# Editing a nanobody against a DUF6950 family protein

The target was a DUF6950 family protein from the Rhizobium/Agrobacterium group, possibly a single domain of it. Its binding site combined a helical face with neighbouring strands and loops.

Target sequence: MMCIEGALRAYVEAAEKQPVVWGESDCSAWAAKWVGAFHGRKLSVPHWRSQVEARQLIAEAGSLAALWTKVLSEYGLQQRYGAPEAGDVGIIETQVAGQVGVIFIHDALVVWRGEPAGARFLRPHPKAIVKVWALI

Starting nanobody: QVQLQESGGGLVQAGGSLRLSCAASGIEVDIVDAAWYRQTPGKQRERIAIITRGGITNYVDSVKGRFTISRDDAKNTMYLQMNSLIPEDTAVYYCNLDLRGRRLSFNFWGRGTQVTVSS

In silico complex, binder last:
């Protein structure tokens, strides 16, 4: 049995070897799919095959945060209003890419997927954190 | 993807100086412990200098007083200033970033840059 931190390390390390694939491992999907990977149950996410399709689905939902709210509430996750914990997922606002999905690690640091491959790490400004869902 | 690119290595006469740079992308240098390691043939890679995310520096005795580790958060780059070089400093120098947590760490390495100190 793998704890949250061990499972998260494996998930992030797997991403280091993988190209970004729209619909599967892009900045709109990868962090949310971590929830399914951890719990062993797939999320009911809309399907897309390209960045254009992703933008259309996000626009229809109103925002990436709105799309994730629908998906994760149907999955059974609760929003977290306090400090994020390792393994939580969330949406941050970035200047370059707009809203992106992230996984929180320690100290409110985040990991996320950006092109062309691998994972990226940063400390988001607190005001950039749009919404957080508790993993457990 | 986290990528680390060392530069500034090369051939230098004993007593000379070099400045190594490690440019990082995909990770901010101010959220990690950053270090320089070196390796000579037939020996294990050794950490010679570290700067913690809080700015605390430490050095092994063989380089203390001659080498200075620093970072520039705005350029996302770590440096090693190497003064009073001696032939024993000849090695491949690696930058290392450690995103250290209590139960979860991620460790990243550069490809290395050769430093050769001639007598």
């Amino acid at each position: 049995m793998m704890c949250i931190e061990g499972a998260l390390r494996a998930y992030v390390e797997a991403a280091e070897k993988q190209p970004v694939v729209w619909g599967e491992s892009d900045c709109s999907a990868w962090a949310a799919k971590w929830v399914g990977a951890f719990h062993g149950r797939k999320l009911s996410v809309p399907h897309w095959r390209s960045q254009v399709e992703a933008r259309q689905l996000i626009a229809e939902a109103g925002s990436l945060a709105a799309l994730w709210t629908k998906v994760l509430s149907e999955y059974g996750l609760q929003q977290r209003y306090g400090a994020p914990e390792a393994g939580d997922v969330g949406i941050i606002e970035t200047q370059v890419a707009g809203q992106v999905g992230v996984i929180f690690i320690h100290d409110a640091l985040v990991v996320w997927r950006g092109e062309p491959a691998g994972a990226r790490f940063l400390r988001p400004h607190p005001k950039a954190i749009v919404k957080v869902w508790a993993l457990i | 993807q986290v990528q680390l690119q060392e530069s500034g290595g090369g051939l230098v006469q004993a007593g000379g100086s070099l400045r190594l740079s490690c440019a990082a992308s995909g990770i901010e240098v101010d959220i990690v412990d950053a270090a320089w390691y070196r390796q000579t043939p037939g020996k294990q890679r050794e950490r010679i200098a570290i700067i913690t995310r809080g700015g605390i520096t430490n050095y092994v005795d063989s380089v203390k007083g001659r080498f200075t580790i620093s970072r520039d958060d705005a350029k996302n780059t770590m440096y090693l200033q190497m003064n009073s070089l001696i032939p024993e400093d000849t090695a491949v120098y690696y930058c290392n970033l450690d995103l250290r947590g209590r139960r979860l760490s991620f460790n990243f390495w550069g490809r290395g840059t050769q430093v050769t100190v001639s007598s």

Numbering is sequential along each chain and follows no antibody scheme. The binder's CDR1 lay along target Phe121 to Arg123, while CDR3 reached from target His106 to the helix bearing Glu5, Arg9 and Val12. All structures and outcomes here were computed, and none was tested experimentally. Each candidate was built on the best design so far, called the template.

## 1. Glycine 101 to serine

Binder Gly101, in CDR3, only grazed target His106. The modeled complex suggested that serine left binding about the same, so the template stayed. Ser101 packed against His106 and hydrogen-bonded to target Asp107, but losses elsewhere in CDR3 may have offset the gains.

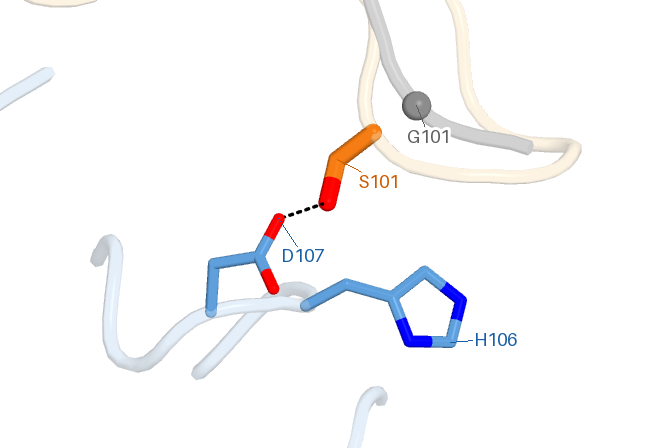
Glycine 101 to serine beside target His106 and Asp107, with the old residue gray, the new one orange and the target blue. Only one of the repeated predictions is pictured each time, with dashes for its possible hydrogen bonds; a bond that most other predictions lack is treated as absent in the text.

## 2. Isoleucine 31 to valine, arginine 103 to serine

In CDR1, Ile31 nestled among target Leu109, Phe121, Leu122 and Arg123, while Arg103 in CDR3 rested on target Glu5. Together, the edits greatly weakened predicted binding and were dropped. No reliable pose emerged, and either shortened side chain could have been responsible.

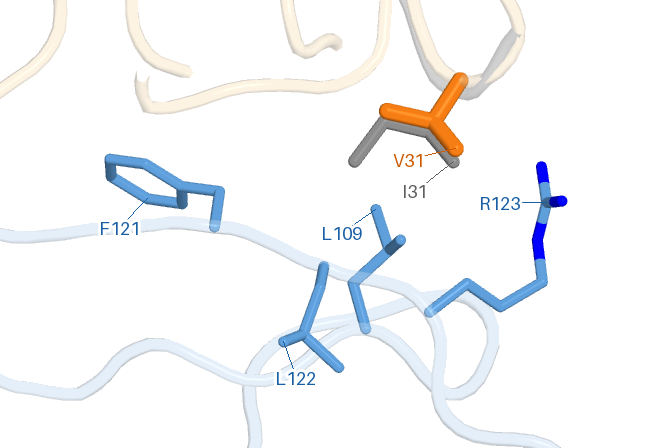
Isoleucine 31 to valine, with target Leu109, Phe121, Leu122 and Arg123.

## 3. Glycine 101 to aspartate

This candidate put an acid in place of the CDR3 glycine that brushed target His106. The predicted verdict was unfavorable, and glycine stayed. The pose was uncertain, although repulsion from nearby target Asp107 was a plausible cause.

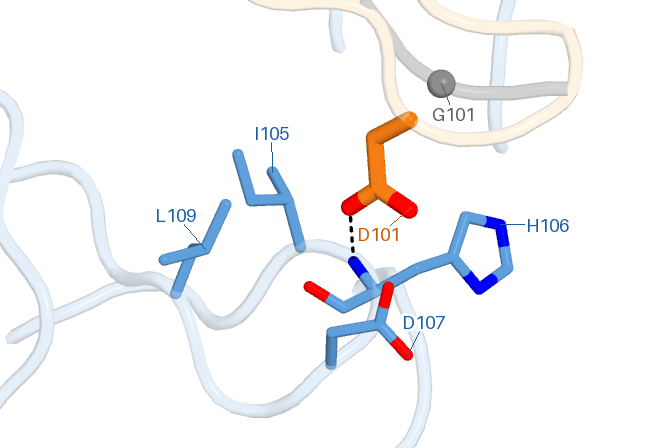
Glycine 101 to aspartate, with target Ile105, His106, Asp107 and Leu109.

## 4. Arginine 100 to isoleucine

Arg100, in CDR3, made only marginal contact with target His106. With isoleucine there, predicted affinity fell, and the edit was discarded. The binder could not be placed with confidence, and the faint original contact did not explain the loss.

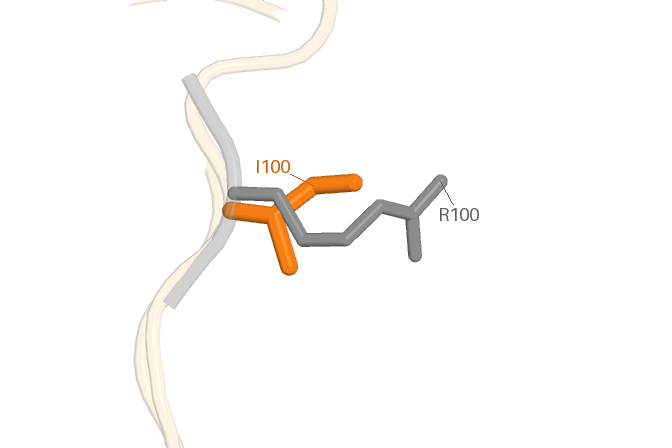
Arginine 100 to isoleucine, with no target residue near enough to draw.

## 5. Glycine 26 to glutamate, glutamate 28 to leucine

In CDR1, Gly26 formed a main-chain hydrogen bond with target Phe121, while Glu28 lay against target Leu122 and hydrogen-bonded to the Arg123 backbone. Modeling suggested that the pair loosened binding greatly, so neither was kept. There was no dependable pose. Leucine cannot form side-chain hydrogen bonds, which may have mattered, but the two effects could not be separated.

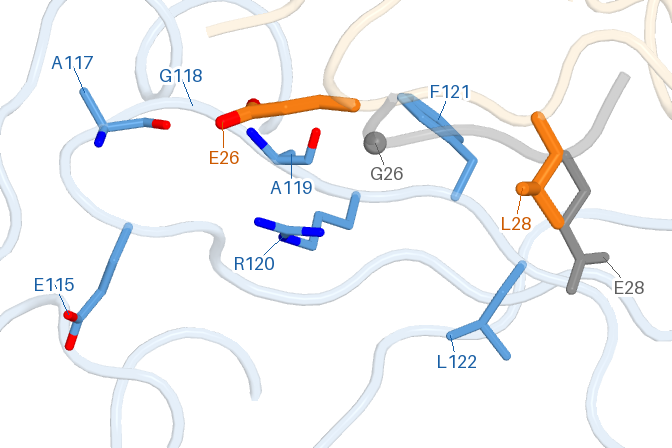
Glycine 26 to glutamate and glutamate 28 to leucine, with target residues including Arg120, Phe121 and Leu122.

## 6. Isoleucine 31 to leucine, leucine 99 to glutamine

Ile31 in CDR1 and Leu99 in CDR3 both covered target Leu109 and Phe121, with Leu99 also reaching His106. The edits sharply weakened predicted binding and were set aside. The pose was unresolved. Altered branching at 31, a polar amide at 99, or both might have spoiled the fit to this hydrophobic patch.

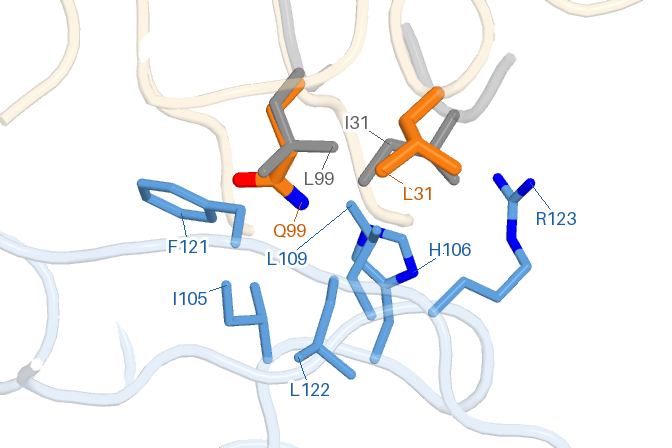
Isoleucine 31 to leucine and leucine 99 to glutamine, with target residues including His106, Leu109 and Phe121.

## 7. Glutamate 28 to glutamine, serine 105 to arginine

Binder Glu28 touched target Leu122 and the Arg123 backbone, and Ser105 in CDR3 hydrogen-bonded through its main chain to target Arg9. The computed verdict was favorable, and this candidate became the template.

Gln28 preserved the glutamate's contacts, whereas Arg105 only skimmed Arg9. Binder Arg100 gained a backbone hydrogen bond to target His106, and binder Leu104 lost contact with target Leu8. These shifts did not clearly explain the gain, and neither edit could be credited alone.

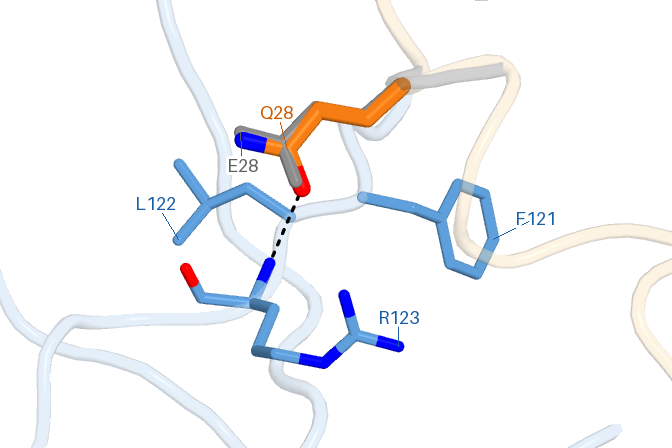
Glutamate 28 to glutamine, with target Phe121, Leu122 and Arg123.

## 8. Glycine 26 to aspartate

Binder Gly26 offered only its backbone bond to target Phe121. With aspartate in its place, predicted affinity rose, and the edit entered the template. Asp26 kept that bond, packed against target Arg120 and formed a salt bridge with it, the likely source of the gain. Glutamate in candidate 5 had carried the same charge, so its extra length or the accompanying edit presumably made the difference.

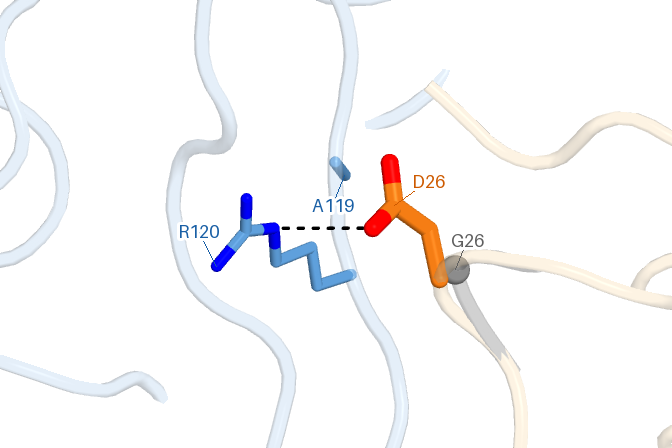
Glycine 26 to aspartate, with target Ala119 and Arg120.

## 9. Arginine 100 to phenylalanine, arginine 105 to valine

In the updated template's model, binder Arg100 again just grazed target His106, and the binder's Arg105 backbone bonded to target Arg9. The modeled complex pointed to much looser binding after these edits, and both arginines stayed. Phe100 made a backbone hydrogen bond to His106, while Val105 scarcely reached Arg9. The lost Arg9 bond or the more hydrophobic loop may have hurt, but neither edit was isolated.

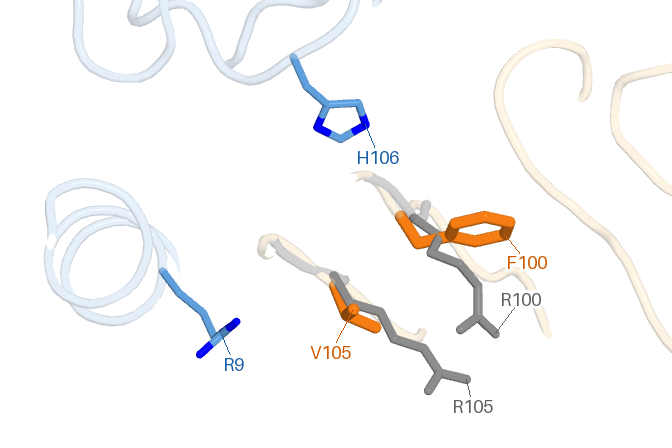
Arginine 100 to phenylalanine and arginine 105 to valine, with target Arg9 and His106.

## 10. Aspartate 26 to threonine

Binder Asp26 paired with target Arg120 and bonded to the Phe121 backbone. Threonine greatly weakened predicted binding, so aspartate remained. The backbone bond survived, but the Arg120 packing and salt bridge vanished. Framework Gln1 and Val2 also lost their contacts with target Ala117 and Phe121, respectively, suggesting that the charge pair had helped seat the binder's N-terminus.

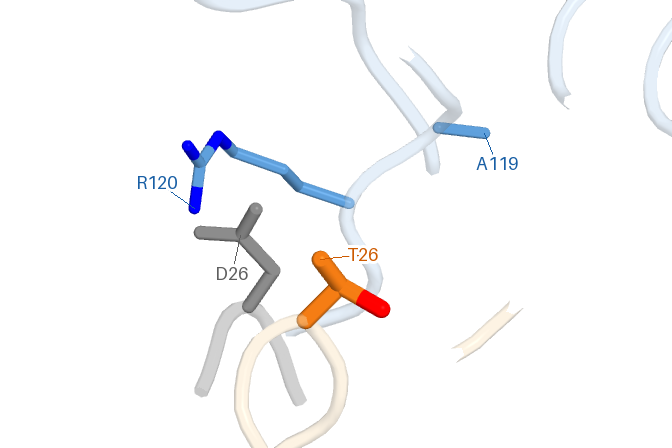
Aspartate 26 to threonine, with target Ala119 and Arg120.

## 11. Phenylalanine 106 to proline

Phe106, in CDR3, bridged Arg9 and Val12 on the target's helix and Phe121 on its strand. For proline, the predicted verdict was strongly unfavorable, and the template stood. No trustworthy pose was found. Proline probably could not fill the aromatic ring's space, and it may also have distorted the loop.

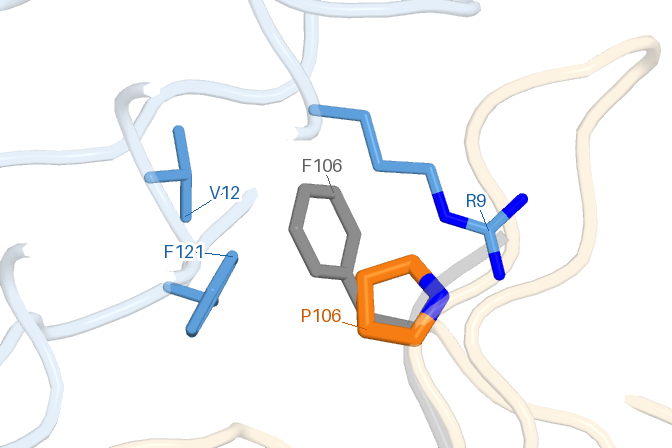
Phenylalanine 106 to proline, with target Arg9, Val12 and Phe121.

## 12. Isoleucine 27 to tryptophan, arginine 105 to tryptophan

Ile27 in CDR1 leaned on target Phe121, and the backbone of binder Arg105 bonded to target Arg9. With both tryptophans in place, predicted affinity fell steeply, and the candidate was dropped. Its placement was too uncertain to read contacts, though either bulky ring might have crowded the interface.

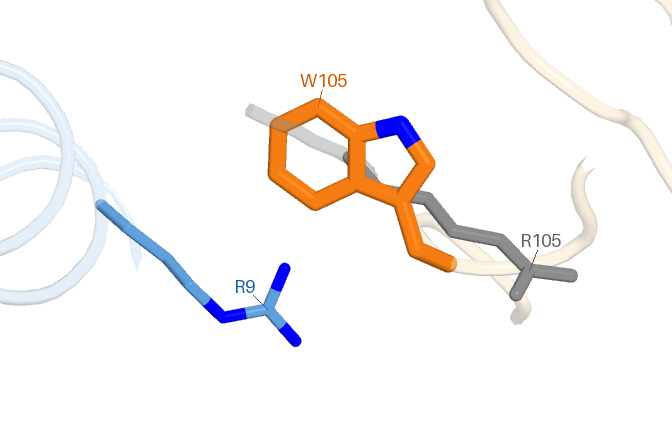
Arginine 105 to tryptophan, laid onto the template's pose beside target Arg9.

## 13. Arginine 100 to histidine

Binder Arg100 sat at the fringe of target His106. The modeled complex indicated essentially unchanged binding with histidine, and arginine was retained. His100 hydrogen-bonded to His106 through its backbone. Taken with candidate 4, this suggested that the position accepted polar side chains more readily than a branched hydrophobic one.

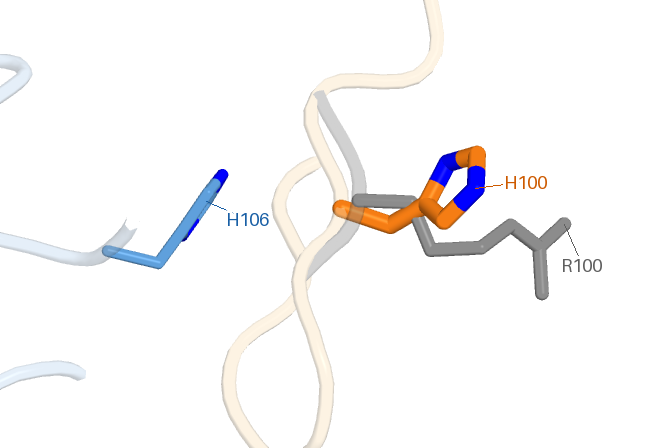
Arginine 100 to histidine, with target His106.

## 14. Glycine 101 to arginine

Binder Gly101 still had only a glancing contact with target His106. Arginine strengthened predicted binding and joined the template. It stretched across target His106, Asp107 and Leu109 and formed a salt bridge with Asp107, despite approaching the like charge of target Arg123. Binder Arg102 gained packing on His106 as binder Leu99 lost it, and the binder's Arg103 backbone bonded to target Glu5.

Charge complementarity with Asp107 would account for the whole predicted series here: aspartate hurt, serine made little difference and arginine helped.

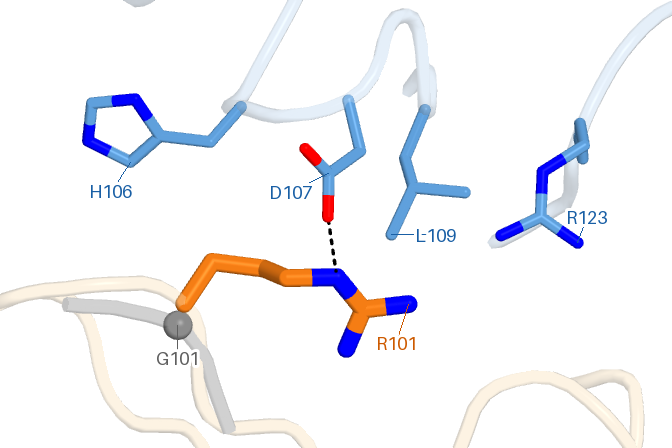
Glycine 101 to arginine, with target His106, Asp107, Leu109 and Arg123.

## 15. Isoleucine 27 to phenylalanine

Binder Ile27 belonged to the hydrophobic cluster around target Phe121. The computed verdict on phenylalanine was strongly unfavorable, and isoleucine stayed. Phe27 still met Phe121, while binder Arg103 lost its backbone bond to target Glu5. The larger ring may have nudged the binder out of position, but the contacts did not explain so large a drop.

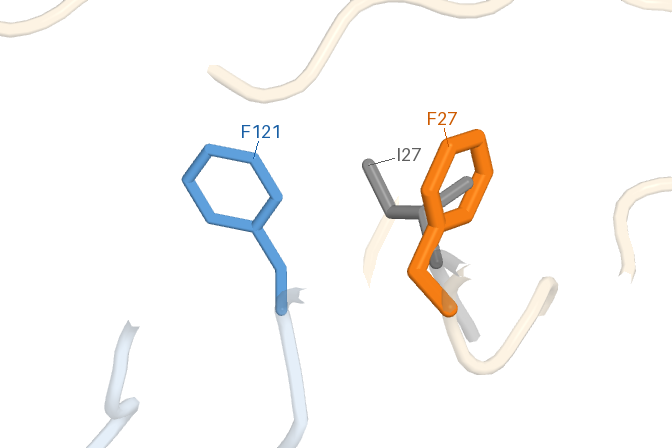
Isoleucine 27 to phenylalanine, with target Phe121.

## 16. Phenylalanine 106 to tryptophan

Binder Phe106 lay against target Arg9, Val12 and Phe121. With tryptophan, predicted affinity held about steady, and the template was unchanged. Trp106 kept Val12 and Phe121 and exchanged Arg9 for target Ile105. Unlike proline, either aromatic ring seemed able to span helix and strand.

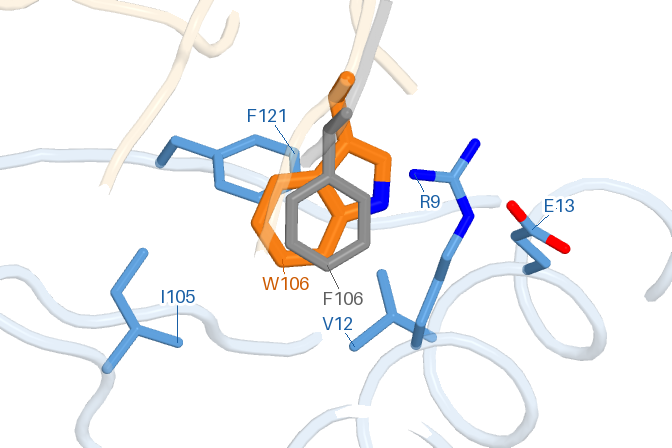
Phenylalanine 106 to tryptophan, with target Arg9, Val12, Glu13, Ile105 and Phe121.

## The resulting design

Candidate 14 was the best overall, carrying glycine 26 to aspartate, glutamate 28 to glutamine, glycine 101 to arginine and serine 105 to arginine. It was predicted to bind far better than the starting nanobody, with moderate confidence in the modeled interface.

Final sequence: QVQLQESGGGLVQAGGSLRLSCAASDIQVDIVDAAWYRQTPGKQRERIAIITRGGITNYVDSVKGRFTISRDDAKNTMYLQMNSLIPEDTAVYYCNLDLRRRRLRFNFWGRGTQVTVSS

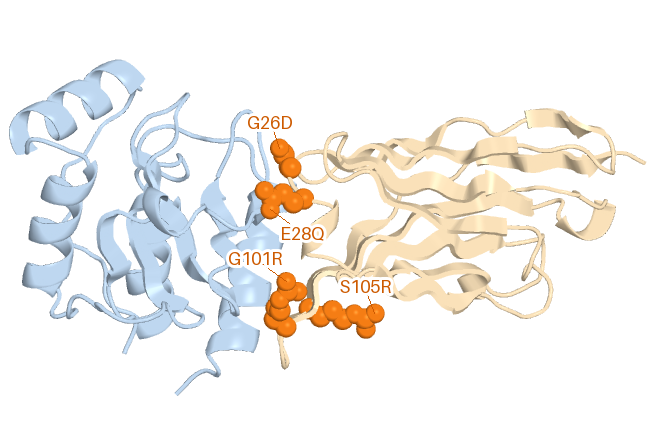
The final complex, with the target pale blue, the binder pale orange and the side chains that differ from the start as orange spheres.

## What this target wants from a binder

The predictions favored a hydrophobic cluster around target Phe121, built from binder Val2, Ile27, Ile31, Leu99, Phe106 and Phe108. Isoleucine suited position 27, and either phenylalanine or tryptophan suited 106. Around that core they favored complementary charges: aspartate at 26 for target Arg120, and arginine at 101 for target Asp107. Binder Gln28 and Arg105 were favored as a pair, while Arg103 and Leu104 lay along the target's helix.

On the binder, the predictions argued against an aromatic ring at 27, proline at 106, an acid at 101, isoleucine at 100 and loss of the aspartate at 26. Edits at 31, 99 and 103, and hydrophobic residues at 28 or 105, fared badly too, but were tried only in pairs, so their individual costs remained unknown.